Single-residue changes in a minibinder against an HTH gntR-type domain-containing protein

The target is an HTH gntR-type domain-containing protein.

Target sequence: MNEILKQDKSIYLQISEMIENDILRNVLLEEEKVPSTNELAKFLKINPATAAKGINLLVEAGILYKKRGIGMFVAQGAKKAVKTKRKNAFYENYIKSLLTEAASLGIAEEELIEMIRGKF

Starting binder sequence: SEAERKQKFEQEKAALRQKVRENENKIDQAKRKIRKILVDGDDSKGAEKTIKENLKIIKKGEAAVKKYPAMVEQLIDDHNAQ

Predicted structure:
């Protein structure tokens, strides 16, 4: 039972990422209604508090907003905000490590580019 | 000629990318259908069946997209073996 912080953190982050992915891919459009916390919890078969936690991260970040008594909606400008966040994280989590390892192996920039293009 | 080999190789890579894009579109469409059911609050047996069908489409499409890097590697290997 007590990997709760790890489970809770992982699950609610996955929920926020799922919604962000849907925004990036135009599955959810700006100003469009998103499923309620209860509908998401029922669909994913998870605790409603966990679903709420994941959704609230997006509300706090301004990606989603509440219309009182109506529901939750994708904020205007949300797609651009998610793109910027993911692009920065992509560099920090992947490109930075890639460049560090390439430097230690003596892989030149041109060779690295060719690996990506598949010309080897 | 070497120019013709390279053009054909690039065309084959583009075809693989197109297949990936087609599978991604199927995934997106299936997600939209599920999303609409959830937003509408439709708990009917028909809605439940539609969700299950579209979850299968998503899973199949994701499996197909996951194969793309290996298909590119095989294409590169075949090209370089000539």

Every structure and every effect on binding described here is predicted by computation, not measured.

The first variant carries K31→R in helix 1 of the binder and is predicted to be very harmful relative to the starting design, which serves as the reference. K31 forms a salt bridge with target D22 and rests against target V27. With arginine, the binder cannot be placed reliably on the target. Since the charge is preserved, the bulkier guanidinium group may fit poorly here. K31 is retained.

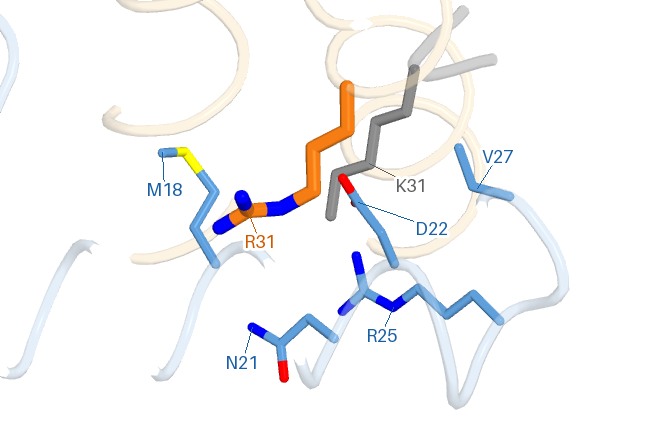
K31→R near target M18, D22, R25 and V27, with the old side chain in gray, the new one in orange and target residues in blue. The close-ups each come from a single predicted structure, whose polar contacts are dashed; a bond that most other predictions lack is treated as absent in the text.

A3→E, near the start of helix 1, is predicted to be harmless but brings no gain. Neither side chain makes a lasting contact with the target, which probably explains why the added charge matters little. The reference keeps A3.

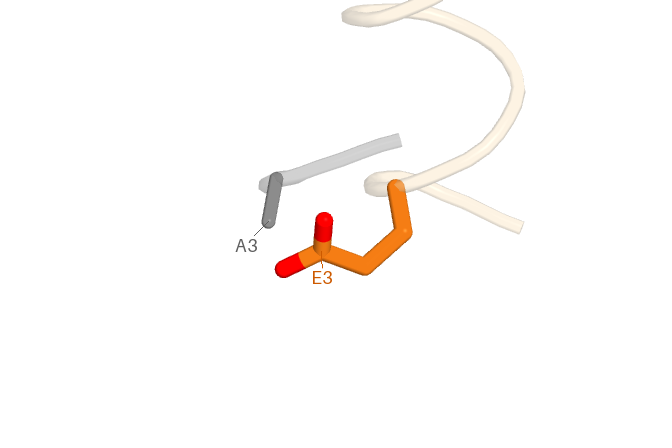
A3→E, with the old binder superimposed on the new pose and no target residue near enough to show.

The next change, L38→K in helix 1, is predicted to be severely harmful. Leucine lies against target P35 and F43, whereas the lysine variant has no dependable binding arrangement. A likely reason is the cost of stripping water from a charged group to set it against two nonpolar rings. The change is dropped.

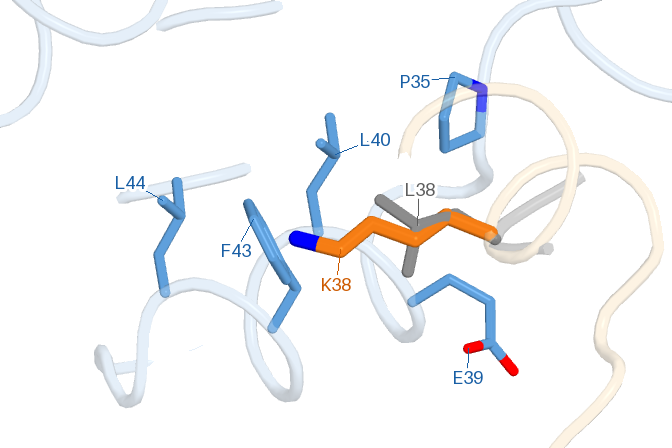
L38→K, overlaid on the earlier design's pose, with target P35, E39, L40, F43 and L44.

R35→Y, also in helix 1, is predicted to be very helpful. Arginine forms a salt bridge with target D22 and contacts target L28 and P35. Tyrosine keeps both nonpolar contacts, hydrogen-bonds to D22, and also lies against D22 and target V27. Elsewhere, binder R32 loses its hydrogen bond to the backbone of target N26. The ring seems to fill this largely nonpolar patch better while its hydroxyl still offers the aspartate a partner. This variant becomes the reference.

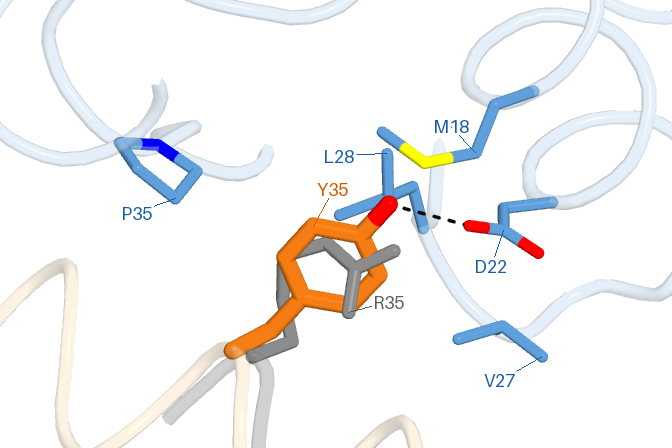
R35→Y among target M18, D22, V27, L28 and P35.

Removing that hydroxyl with Y35→F is predicted to be harmful. Phenylalanine still touches target V27, L28 and P35 and reaches target F43, but it no longer engages target D22. The salt bridge from binder D43 to target K42 also disappears. The comparison suggests that the hydrogen bond to D22 adds something the ring alone cannot supply. Y35 stays.

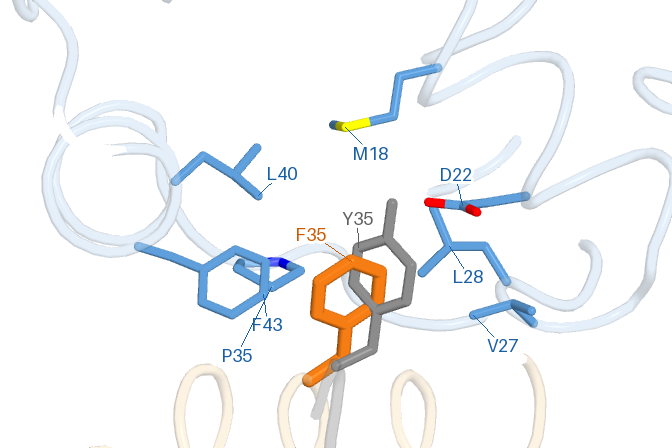
Y35→F with target D22, V27, L28, P35 and F43.

In helix 2, I76→V is predicted to be harmless, performing about as well as the reference. Isoleucine leans on target K119, while the shorter valine only grazes target G118. This contact with the end of the target chain therefore appears to contribute little. The change is not carried forward.

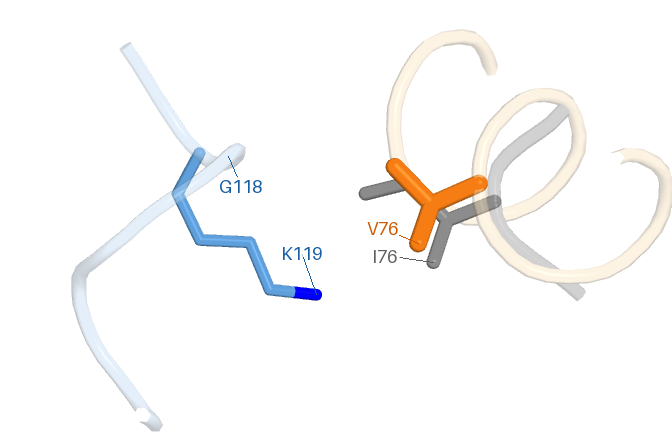
I76→V beside target G118 and K119.

Back in helix 1, Y35→L is predicted to be strongly harmful. Leucine maintains contact with target L28 and P35 but gives up target D22 and V27, and binder E24 loses its salt bridge to target R25. The penalty exceeds that for phenylalanine, suggesting that the broad aromatic ring matters as well as the hydroxyl. The reference is unchanged.

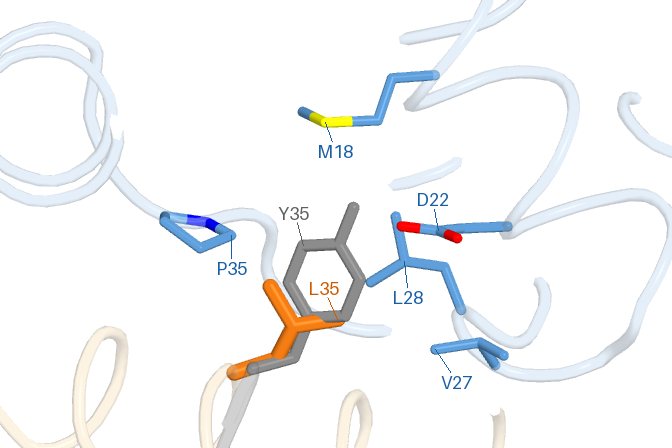
Y35→L among target M18, D22, V27, L28 and P35.

Exchanging leucine for its isomer, L38→I, is predicted to be harmless, with no clear benefit. Isoleucine preserves the contacts with target P35 and F43 and adds one with target E39, although binder I51 loses touch with F43. The site apparently accepts different branching if size and nonpolar character are maintained. L38 remains in the reference.

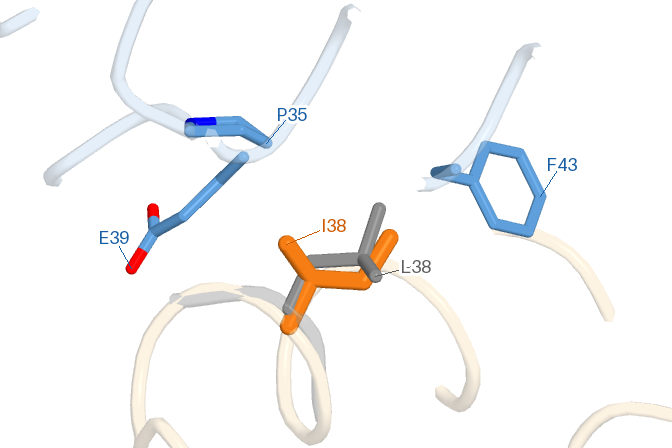
L38→I against target P35, E39 and F43.

At the same position, L38→R is predicted to be highly harmful. In place of leucine's fit against target P35 and F43, no trustworthy complex emerges. The result echoes that for lysine and supports the inference that this surface disfavors long, positively charged side chains. The variant is set aside.

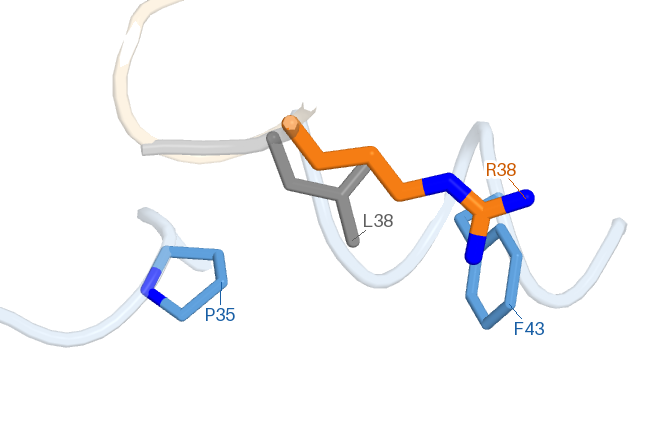
L38→R, overlaid on the earlier design's pose, with target P35 and F43.

The variant L38→T is predicted to be harmful. Threonine meets target P35, E39 and F43, just as isoleucine does, but it is smaller and partly polar, so it probably covers them less well. Other contacts also shift: binder K31 and R32 no longer rest on target V27, R32 gains a contact with target L29, and binder D43 loses its salt bridge to target K42. Leucine is kept.

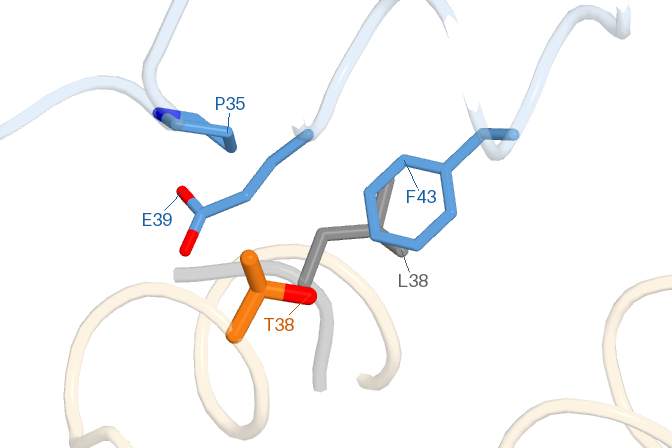
L38→T against target P35, E39 and F43.

L55→Y, in helix 2, is predicted to be harmless and essentially neutral. Leucine sits against target F43, whereas tyrosine only brushes target M1, E3 and F43. Close contact from this position thus seems dispensable. The reference retains L55.

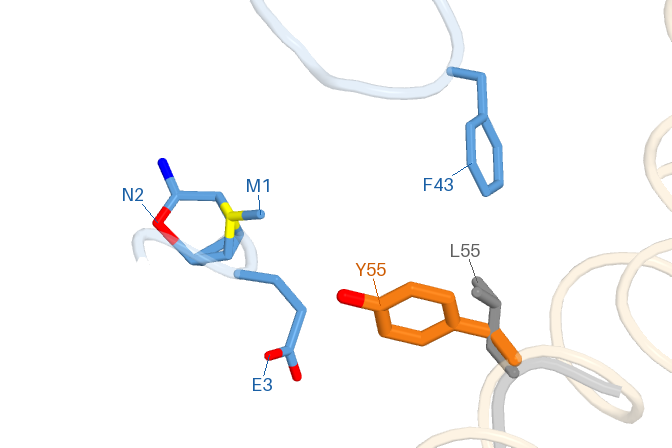
L55→Y near target M1, N2, E3 and F43.

Reversing a charge in helix 1 with R32→D is predicted to be very harmful. In the reference, arginine lies against target V27, hydrogen-bonds to its backbone and forms a salt bridge with target E32. The aspartate variant finds no reliable position on the target. Either the loss of those contacts or repulsion from target E32 could be responsible, and this variant alone cannot separate the two. It is not adopted.

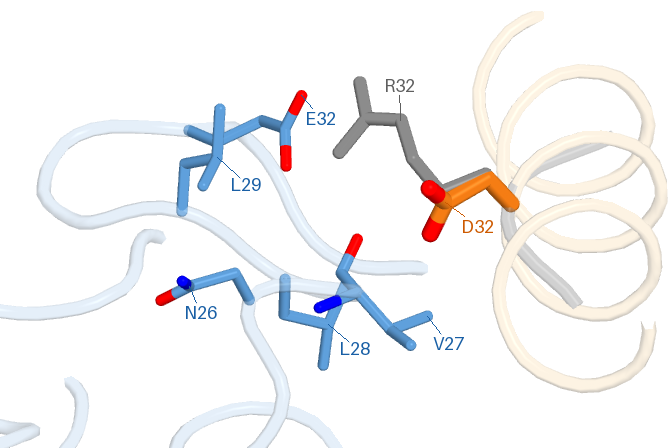
R32→D, overlaid on the earlier design's pose, with target N26, V27, L28, L29 and E32.

R32→H is predicted to be harmless, leaving the design about level with the reference. Histidine makes only glancing contact with target V27 and E32, without arginine's hydrogen bond or salt bridge. Those interactions therefore look optional, which makes the negative charge the likelier cause of the aspartate result. R32 is kept.

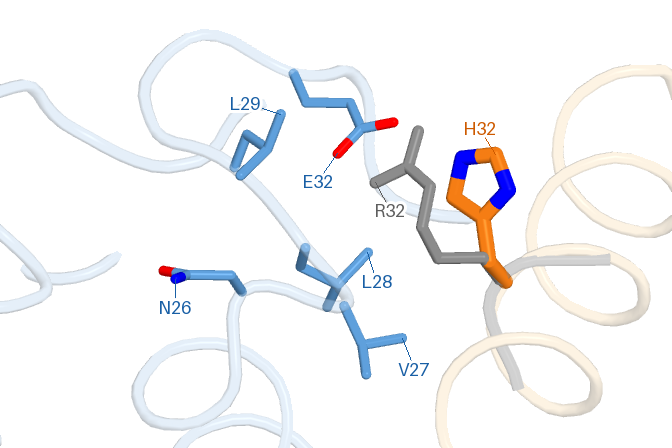
R32→H beside target N26, V27, L28, L29 and E32.

One helical turn earlier, D28→N is predicted to be harmless, without improving the design. Asparagine keeps the contact with target V27 but loses the salt bridge to target R25. Binder E24 also parts from R25, giving up its own salt bridge, and the positive charge of binder K31 comes close to that arginine. Charge pairing with R25 appears to count for little. The reference keeps D28.

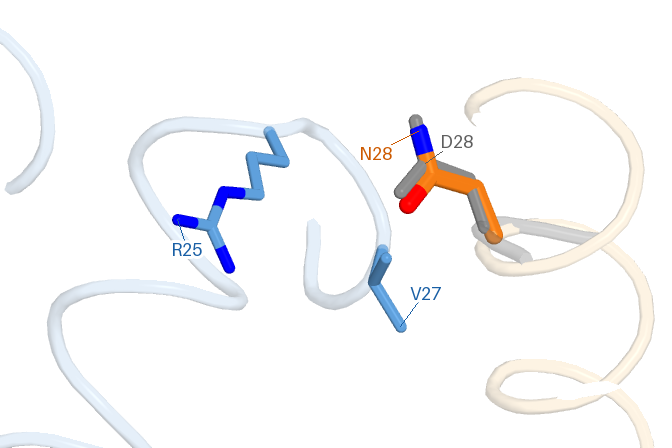
D28→N next to target R25 and V27.

P69→R, in helix 2, is predicted to be helpful. Neither residue holds a steady contact with the target, so direct contacts do not explain the gain. Farther along the helix, binder D77 gains a salt bridge with target K119 as binder E73 loses one, and binder N80 gains a hydrogen bond to the backbone of target G118. Binder E24 no longer rests against target R25. Proline lacks the backbone NH that a helix uses for hydrogen bonding, so replacing it may let helix 2 settle more favorably. This variant becomes the reference.

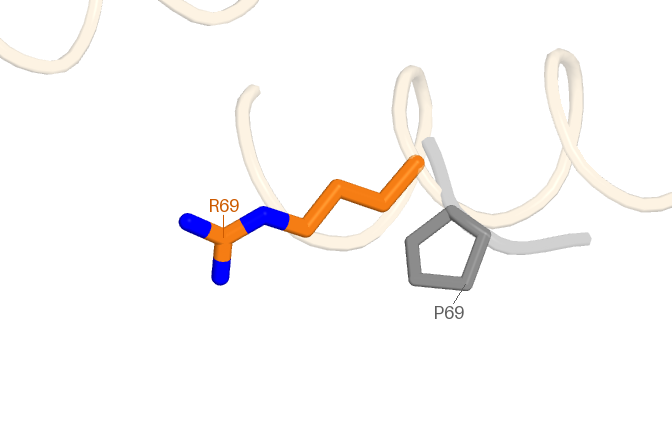
P69→R, with the old binder superimposed on the new pose and no target residue near enough to show.

V39→W, near the end of helix 1, is predicted to be harmful. Valine nestles against target K33, V34 and P35, while tryptophan retains only K33, and binder R32 no longer lies against target V27. The indole is probably too large for the space that valine occupies. The change is discarded.

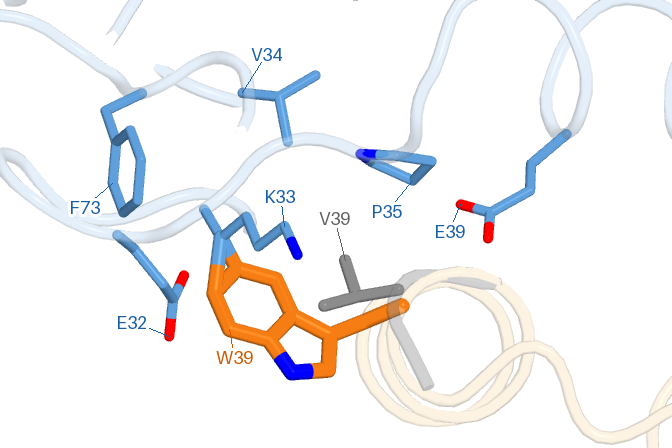
V39→W with target E32, K33, V34, P35, E39 and F73.

The best design overall combines R35→Y and P69→R and is predicted to be a large improvement on the starting binder, with a confidently modelled interface.

Final binder sequence: SEAERKQKFEQEKAALRQKVRENENKIDQAKRKIYKILVDGDDSKGAEKTIKENLKIIKKGEAAVKKYRAMVEQLIDDHNAQ

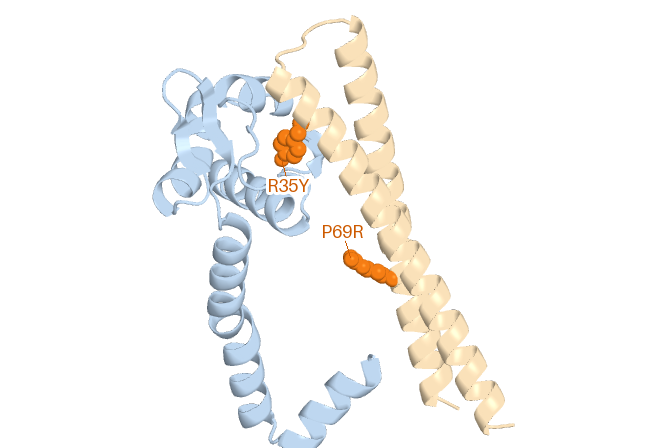
The final complex, with the target in pale blue, the binder in pale orange and the changed side chains, Y35 and R69, as orange spheres.

The predictions favor a binder whose first helix covers the nonpolar surface of target V27, L28, P35 and F43 while supplying polar partners for target D22. Binder positions 31, 35, 38 and 39 appear to carry this interface. Position 35 does best with tyrosine, which offers both an aromatic ring and a hydrogen bond to D22. Position 38 needs a medium-sized hydrophobic side chain, leucine or isoleucine. On one comparison each, position 31 prefers lysine to arginine and position 39 prefers compact valine to tryptophan. Position 32 accepts arginine or histidine. In helix 2, arginine is favored over proline at 69, perhaps by helping binder D77 and N80 reach the end of the target chain, and positions 3, 28, 55 and 76 of the binder each tolerate the one change tried. The predictions argue against positive or small polar side chains at 38, a negative charge at 32, extra bulk at 31 or 39, and removal of the hydroxyl or ring at 35.